Designing a minibinder against a Loktanella SH3 domain-containing protein

A mostly helical protein surface that mixes oily side chains with charged ones poses a double problem: a binder must cover the nonpolar groups without stranding the charges away from water. Here that surface belongs to an SH3 domain-containing protein from Loktanella, and the binder has 78 residues. All structures and binding outcomes below are computed predictions, not measurements.

Target sequence: MTGRACMTRRWRAVAATCVIWVTACPAVAQSATDLSVRDQFQQAFAALSQGDSVTAQRGYTNLMRTQDLGADLLDAAQRGLIAAQLMQLDRLVADNGPQGAAVAALVNEILIQMAMPDSALTAPQRRAIAARLPGVADAPMIARYRVRVVVASVRALPSSAQDSARVGRAPEGAVLDVVAIVPGREPGYDWARLAGGQGYVRIDLLVPLE

Starting binder: MSEEEKEKEGIKILKELLEELEEIRKNFDKESPETVVKKLFAILKKIAQIYFGLEELSPEVRRLLKEANDRATDLFFA

Backbone model:
Amino acid sequence: MTGRACMTRRWRAVAATCVIWVTACPAVAQSATDLSVRDQFQQAFAALSQGDSVTAQRGYTNLMRTQDLGADLLDAAQRGLIAAQLMQLDRLVADNGPQGAAVAALVNEILIQMAMPDSALTAPQRRAIAARLPGVADAPMIARYRVRVVVASVRALPSSAQDSARVGRAPEGAVLDVVAIVPGREPGYDWARLAGGQGYVRIDLLVPLE
Amino acid sequence: MSEEEKEKEGIKILKELLEELEEIRKNFDKESPETVVKKLFAILKKIAQIYFGLEELSPEVRRLLKEANDRATDLFFA
Repeated sequence: MTGRACMTRRWRAVAATCVIWVTACPAVAQSATDLSVRDQFQQAFAALSQGDSVTAQRGYTNLMRTQDLGADLLDAAQRGLIAAQLMQLDRLVADNGPQGAAVAALVNEILIQMAMPDSALTAPQRRAIAARLPGVADAPMIARYRVRVVVASVRALPSSAQDSARVGRAPEGAVLDVVAIVPGREPGYDWARLAGGQGYVRIDLLVPLE
Repeated sequence: MSEEEKEKEGIKILKELLEELEEIRKNFDKESPETVVKKLFAILKKIAQIYFGLEELSPEVRRLLKEANDRATDLFFA
């Protein structure tokens, strides 16, 4: 049995069929603050529905950076961002195949987005998304990495700060089961979250197995 | 009272959207991916219109909005 994972992809972009659609804005007599955020959501949503994944990603990213956006709208912006990223991923796979550097980079961005601590995505939703990601779908719950330095510190948080206790050490060549790659609390490094609640290791200290 | 009437209409529309989402779920494999996505975008637009059209969200409206958004998300990412 030559099991080729039959990827029934559901986020296929059909940009040409929606090109004429203009999202109508309701009357302008809304709250001034709500109208600004509302306009941004309407513009990002229109881009998404038209298959303009780059514009949609930009719009939803800007919304997520908005001060005091609120939990409901932050949740909606995150879902919109991931939808736009999946549309872009489908194009990159079609253009470059599933193993290219651009595909890998976008896969990592999606995984980081899903692993954010304030994400309202459910565990089934995260699994469904992960199952559609090239390289992740072949090992959807666990990715394996090898330590490429003499010793990698395992931290309680994705941070090198003093309040992120060192909870373990992983020697060179150790194989780690990674369930997520998350942004660090400091800029500059992403971190691998280890299976079984074991902690976090900087991703630059690791190499993917295979 | 316009806000009270908006809330009642919003609840009615949300319940209709939940029924439509169930029909999309039942027929998911029988329709083209393009058709399913278009239906989901139409539903998400109505959800947004209800959200932004109300000055305050009662607990019932908030629950229905969350449920509809979660079901649409499940279908969109499935």

In the starting model, the binder's second helix lies against target Phe41, Phe45 and Leu73, while its third runs past target Arg79, Ala83 and Gln125. Each step changes the baseline, meaning the best design so far, and is judged against it. All changes are to the binder.

1. Is p.Tyr51Asn expected to increase affinity for the target? No, a large decrease is expected. Binder Tyr51, in the second helix, rests against target Asp72 and Leu73. With asparagine there is no reliable bound model to inspect, but a short amide probably cannot cover that surface as a ring does. The starting design remains the baseline.

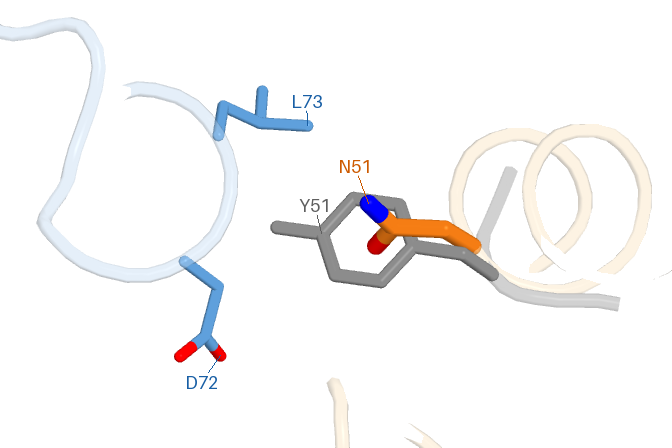
The p.Tyr51Asn change beside target Asp72 and Leu73, with the old side chain gray, the new one orange and target residues blue. In every panel, a dashed line is a polar contact in that particular model; some don't hold up in repeat predictions, and the text doesn't count them.

2. Does p.Phe41Met with p.Phe77Tyr give a better, worse or equivalent predicted binder? A far worse one. Binder Phe41, in the second helix, meets target Phe45, Leu48 and Ser49; binder Phe77, in the third, meets target Ile82, Ala83, Leu86 and Ile129. The variant cannot be placed with confidence. Losing one ring or adding a hydroxyl to the other could disturb these largely oily patches, but the effects cannot be separated. Neither change is kept.

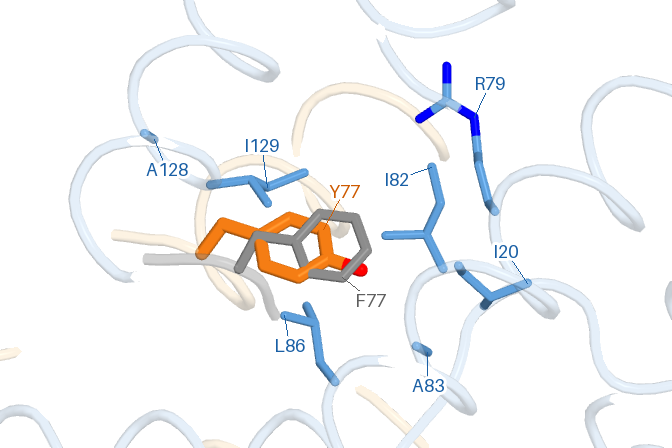
The p.Phe77Tyr change near target Ile82, Ala83, Leu86 and Ile129.

3. Would you agree that p.Ala48Met is a better predicted binder than the baseline? Agree, it is modelled as far better. Binder Ala48, in the second helix, makes no lasting contact, whereas methionine reaches target Phe41, Gln42 and Phe45. Its long, flexible side chain suits aromatic neighbours and probably fills space that alanine leaves empty. Binder Phe77 also picks up target Trp11. Met48 joins the baseline.

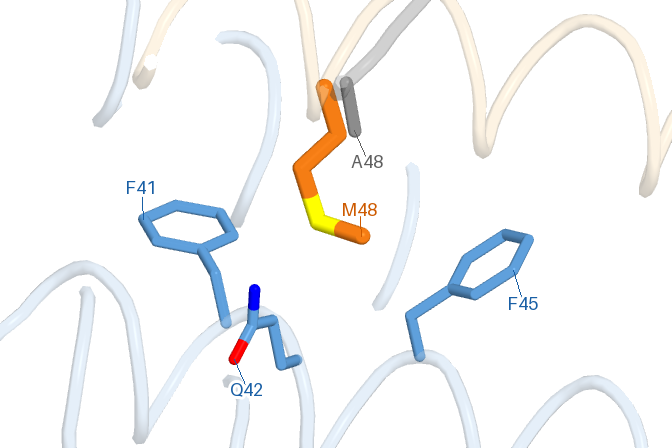
The p.Ala48Met change with target Phe41, Gln42 and Phe45.

4. Is p.Leu44Gln with p.Ala78Val expected to raise affinity? No, a decrease is expected. Binder residue 44 still touches target Phe45, but now offers that ring a polar side chain. At the binder's tail, Ala78 has a backbone hydrogen bond to target Arg10, while valine only grazes target Met7. Either difference could be responsible, and both changes are dropped.

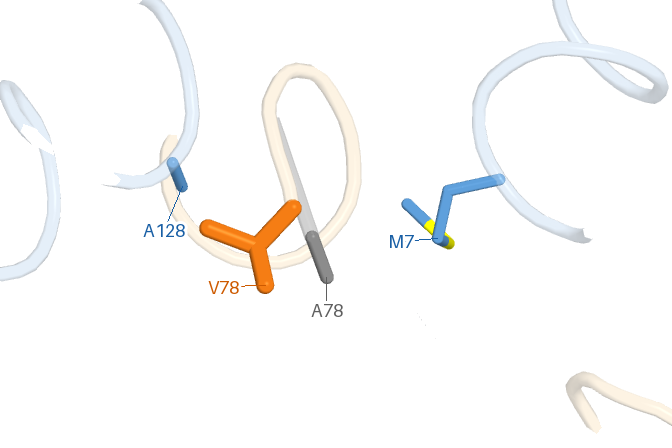
The p.Ala78Val change near target Met7 and Ala128.

5. Is p.Phe77Trp predicted to be better, worse or equivalent? Much worse. Tryptophan keeps target Ile82 and Ile129 but trades Trp11, Ala83 and Leu86 for Arg79, Leu121 and a backbone hydrogen bond with Arg132. Next door, binder Ala78 loses its bond to target Arg10. The double ring seems too bulky to sit where phenylalanine does, so the baseline stands.

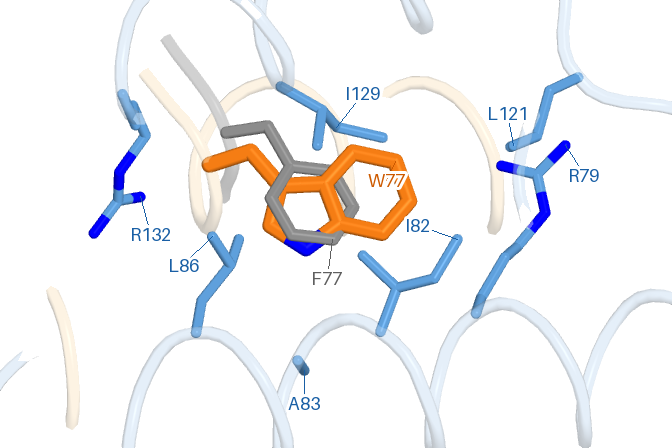
The p.Phe77Trp change among target Arg79, Ile82, Leu86, Leu121, Ile129 and Arg132.

6. Suppose p.Glu34Arg with p.Phe52Arg is said to improve predicted binding: do you agree? Disagree, it is modelled as far worse. Binder Glu34 touches target Thr17, and binder Phe52, at the end of the second helix, nestles among target Val37, Arg38, Phe41 and Leu73. No dependable complex emerges for the variant. A positive charge among oily groups and beside another arginine is a plausible cause, though the charge reversal at binder position 34 may contribute. Both are discarded.

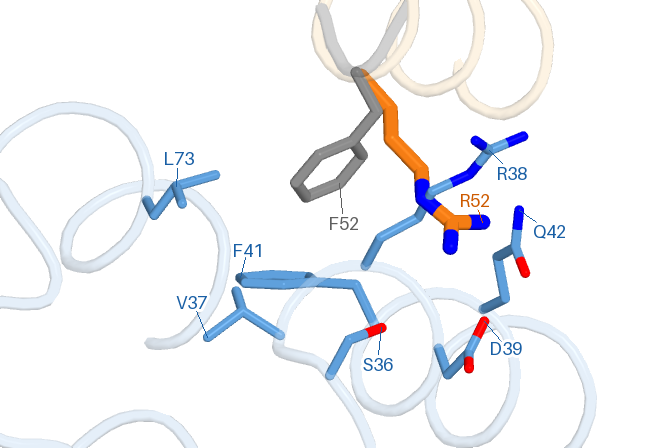
The p.Phe52Arg change, laid onto the earlier design's pose, near target Val37, Arg38, Phe41 and Leu73.

7. Should p.Phe41Glu with p.Phe52Arg increase affinity? No, a large decrease is expected. Binder Glu41 gives up the ring's contacts with target Phe45, Leu48 and Ser49. Binder Arg52 stays by target Arg38, forms a salt bridge with Asp39 and hydrogen-bonds to Gln42, but leaves Val37, Phe41 and Leu73. The binder shifts, and its Tyr51 and Arg62 both lose target Asp72. The new polar contacts apparently cannot repay these losses, and the pair is set aside.

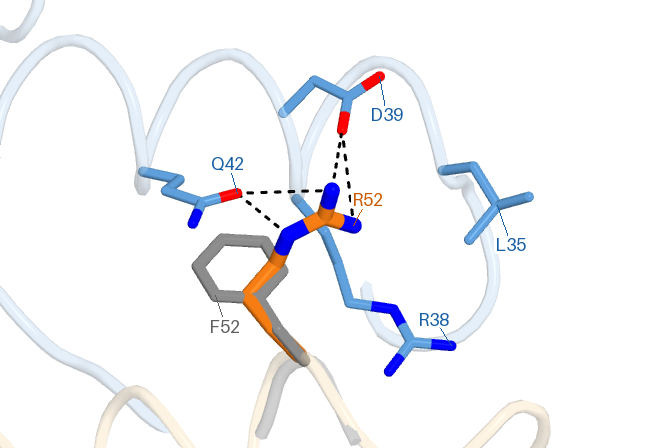
The p.Phe52Arg change near target Arg38, Asp39 and Gln42, with the old binder laid onto the new pose.

8. How does p.Asp70Tyr compare in predicted binding: better, worse or equivalent? Far worse. Binder Asp70, in the third helix, forms a salt bridge with target Arg79. Neutral tyrosine cannot, and makes only a backbone hydrogen bond with target Gln125. Further along, binder Asp74 loses target Gln125, binder Phe77 loses target Trp11, and binder Ala78 loses target Arg10. The charge pair probably helps seat this helix, and Asp70 stays.

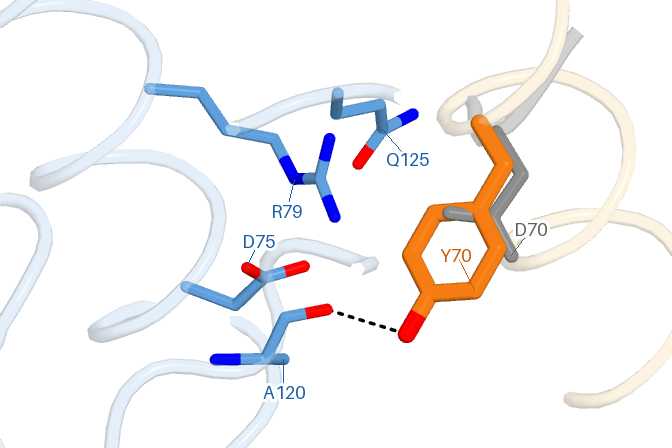
The p.Asp70Tyr change near target Asp75, Arg79 and Gln125.

9. Do you agree that p.Phe76Tyr with p.Phe77Val outdoes the baseline in predicted binding? Agree, it is modelled as better. Binder Tyr76 keeps target Trp11 and Ala83, adds Leu86, and hydrogen-bonds to the backbone of Ala83, with a further backbone bond involving Arg132. Binder Val77 keeps only target Ile129 of its old partners and adds Gln125 and Ala128. The binder shifts, bringing its Asn69 against target Arg79 and releasing the tail from target Arg10. The smaller valine may make room for the tyrosine, but neither is tested alone. Both enter the baseline.

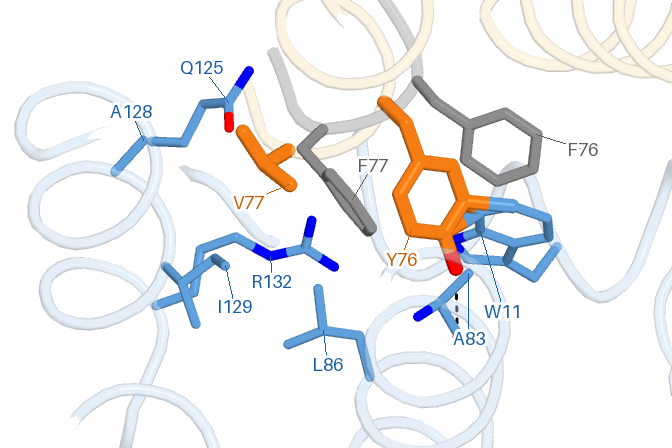
The p.Phe76Tyr and p.Phe77Val changes with target Trp11, Ala83, Leu86, Gln125, Ala128, Ile129 and Arg132.

10. Is an affinity gain expected from p.Leu75Phe? No, a large loss is expected. Binder Leu75, in the third helix, has no regular partner on the target. Phenylalanine finds target Met7, the pose moves, and binder Phe28, Asp29 and Glu31 engage target Arg10. However, binder Tyr76 loses its hydrogen bond to the backbone of target Ala83. The added contacts seem to come at the cost of a better seating, so Leu75 is retained.

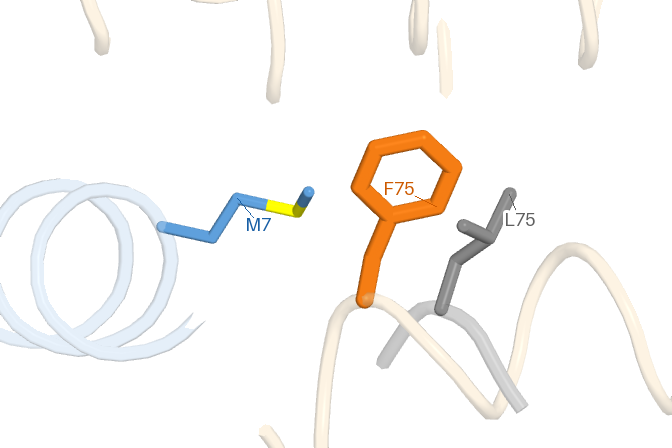
The p.Leu75Phe change beside target Met7.

11. Is the predicted binder better, worse or equivalent with p.Phe41Leu and p.Asp74Ile? Much worse. Binder Leu41 holds target Phe45 and Ser49 but no longer reaches Leu48. In the third helix, binder Ile74 leans on target Gln125 but cannot hydrogen-bond with its side chain as aspartate does; binder Asp70 takes up a bond to that glutamine. Reduced packing and altered polar pairing may both matter, and neither change carries forward.

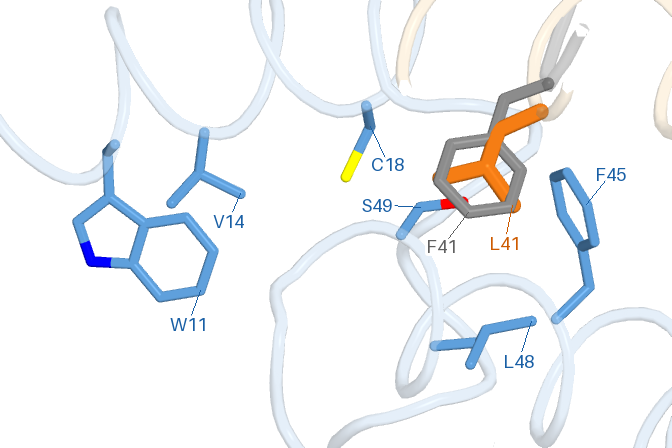
The p.Phe41Leu change near target Phe45, Leu48 and Ser49.

12. Someone proposes that p.Phe28Leu improves predicted binding: agree or disagree? Disagree, it comes out about equal. Binder residue 28, in the first helix, has no persistent target contact as either phenylalanine or leucine, although the pose shifts. Swapping oily residues away from the interface plausibly matters little. The baseline keeps Phe28.

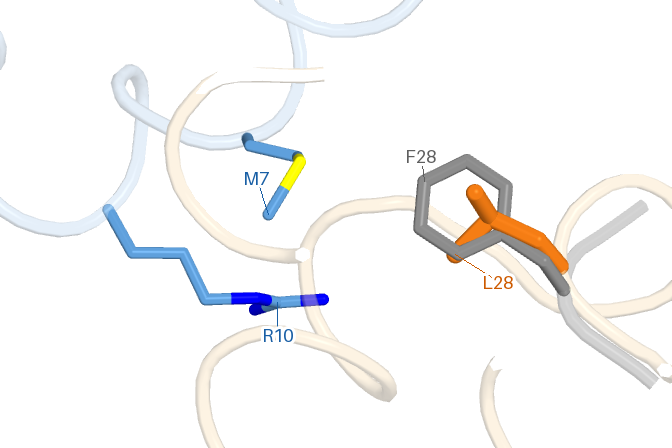
The p.Phe28Leu change with target Met7 and Arg10.

13. Is p.Lys45Asn with p.Ala78Gly expected to strengthen binding? No, it is expected to weaken it greatly. Binder residue 45, in the second helix, touches target Phe45 before and after, while the terminal residue goes from brushing target Arg4 to brushing Ala128 as the pose moves. These contacts do little to explain the drop. Asparagine does offer a ring less hydrocarbon than lysine, and both new residues favor helices less. The baseline is unchanged.

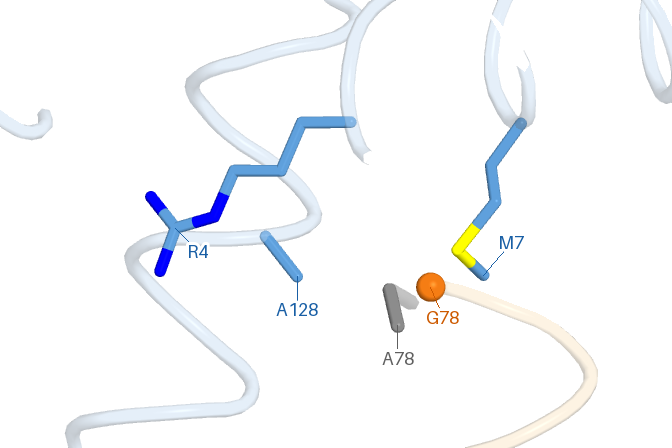
The p.Ala78Gly change with target Arg4, Met7 and Ala128.

14. Better, worse or equivalent: what is predicted for p.Phe41Gln? Far worse. Binder Gln41 retains only target Ser49, letting go of Phe45 and Leu48, and the binder shifts. This change isolates position 41 and suggests that a broad nonpolar ring is needed there, which also fits the paired results with methionine, glutamate and leucine. The phenylalanine stays.

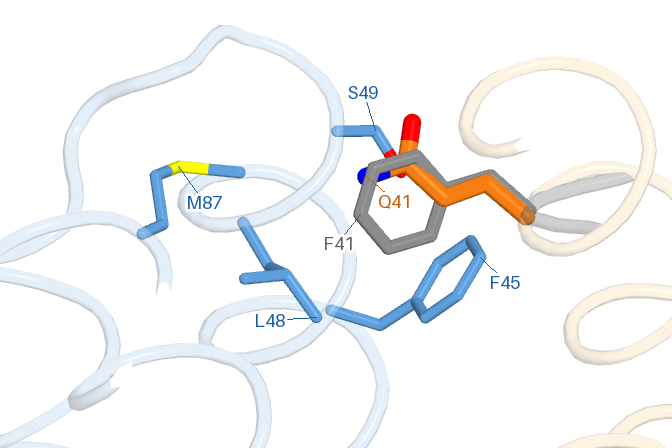
The p.Phe41Gln change near target Phe45, Leu48, Ser49 and Met87, with the old binder laid onto the new pose.

15. Would you accept that p.Val37Lys with p.Tyr51His is a better predicted binder? Yes, it is modelled as better. In the second helix, binder Val37 touches target Arg10, whereas lysine has no settled partner. Binder His51 preserves tyrosine's contacts with target Asp72 and Leu73, and a shift in pose brings binder Leu57, in the following loop, against Asp72 too. Unlike the asparagine of step 1, histidine still supplies a ring, which may explain why it is tolerated. The gain belongs to the pair, and both are adopted.

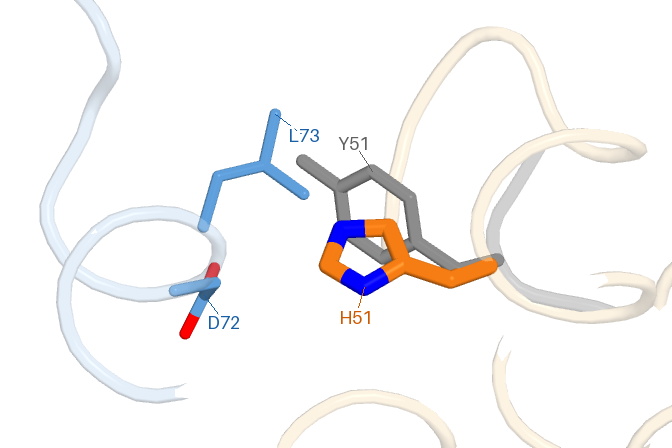
The p.Tyr51His change beside target Asp72 and Leu73.

16. Is p.Phe52Tyr expected to increase affinity? No, a steep decrease is expected. Binder Tyr52 keeps target Arg38, Phe41 and Leu73 but loses Val37, and the pose changes. The added hydroxyl gains no hydrogen bond with the target, suggesting a snug pocket that disfavors polar groups, in keeping with both arginine variants. Phe52 remains.

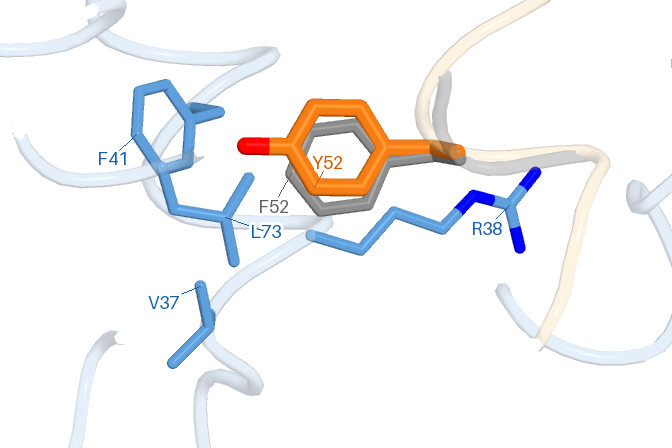
The p.Phe52Tyr change near target Val37, Arg38, Phe41 and Leu73, with the old binder laid onto the new pose.

17. Does p.Glu34Ala with p.Asn69Phe come out better, worse or equivalent in predicted binding? Worse. Binder residue 34 is clear of the target in both forms. In the third helix, binder Phe69 lies against target Ala76 and Arg79 but lacks the backbone hydrogen bond that Asn69 has with Arg79. Binder Lys37 gains a salt bridge to target Asp90, yet binder Met48 leaves target Gln42 and Phe45 for Ala76. Dislodging that methionine may be the cost, though neither change is isolated. Neither is kept.

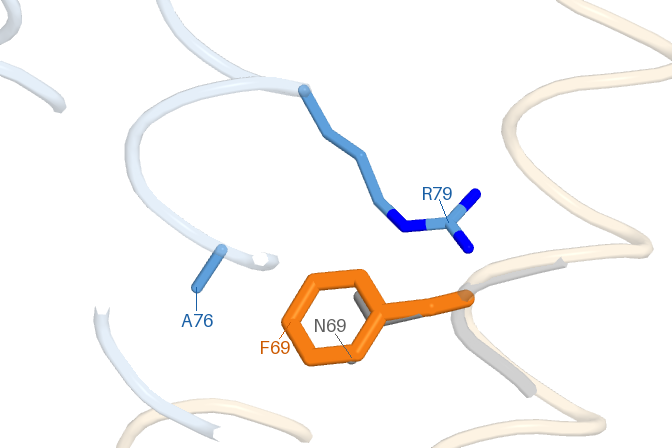
The p.Asn69Phe change beside target Ala76 and Arg79.

The best design overall is the baseline from step 15, carrying p.Val37Lys, p.Ala48Met, p.Tyr51His, p.Phe76Tyr and p.Phe77Val. It is predicted to bind far better than the starting design, with a confidently modelled interface.

Final binder: MSEEEKEKEGIKILKELLEELEEIRKNFDKESPETVKKKLFAILKKIMQIHFGLEELSPEVRRLLKEANDRATDLYVA

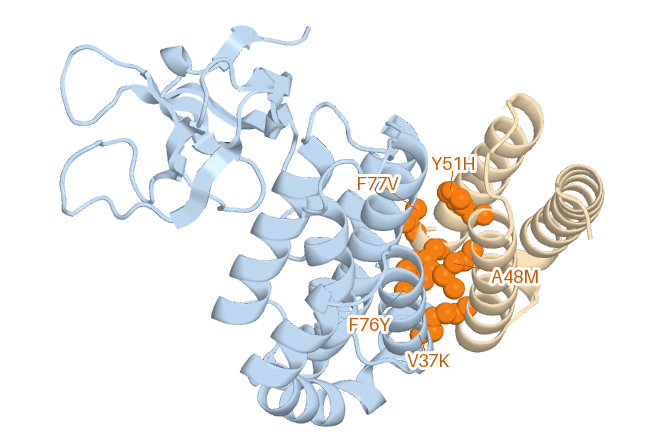
The final complex, with the target pale blue, the binder pale orange and side chains that differ from the start as orange spheres.

What does this target want? The predictions favor a nonpolar face on the binder's second helix: phenylalanine at 41 against target Phe45, Leu48 and Met87, methionine at 48 against target Phe41 and Phe45, and phenylalanine at 52 among target Val37, Arg38, Phe41 and Leu73. Binder Leu44 and Lys45 also cover target Phe45, and a ring at binder position 51 suits target Asp72 and Leu73.

On the third helix, the predictions favor matched polar groups, above all binder Asp70 opposite target Arg79. In the final model, binder Asn69 and Thr73 share that arginine, binder Arg62 and Lys66 pair with target Asp72 and Asp75, and binder Asp74 bonds to target Gln125. At the helix's end, the favored combination is binder Tyr76 against target Ala83 and Leu86, with a compact Val77 against target Ala128 and Ile129.

The predictions weigh against polar replacements at binder positions 41 and 52, a short amide at 51, trading the acid at 70 for a ring, and extra bulk at 75 or 77. They favor filling an empty space while preserving existing contacts, and tend not to reward new contacts that displace established ones.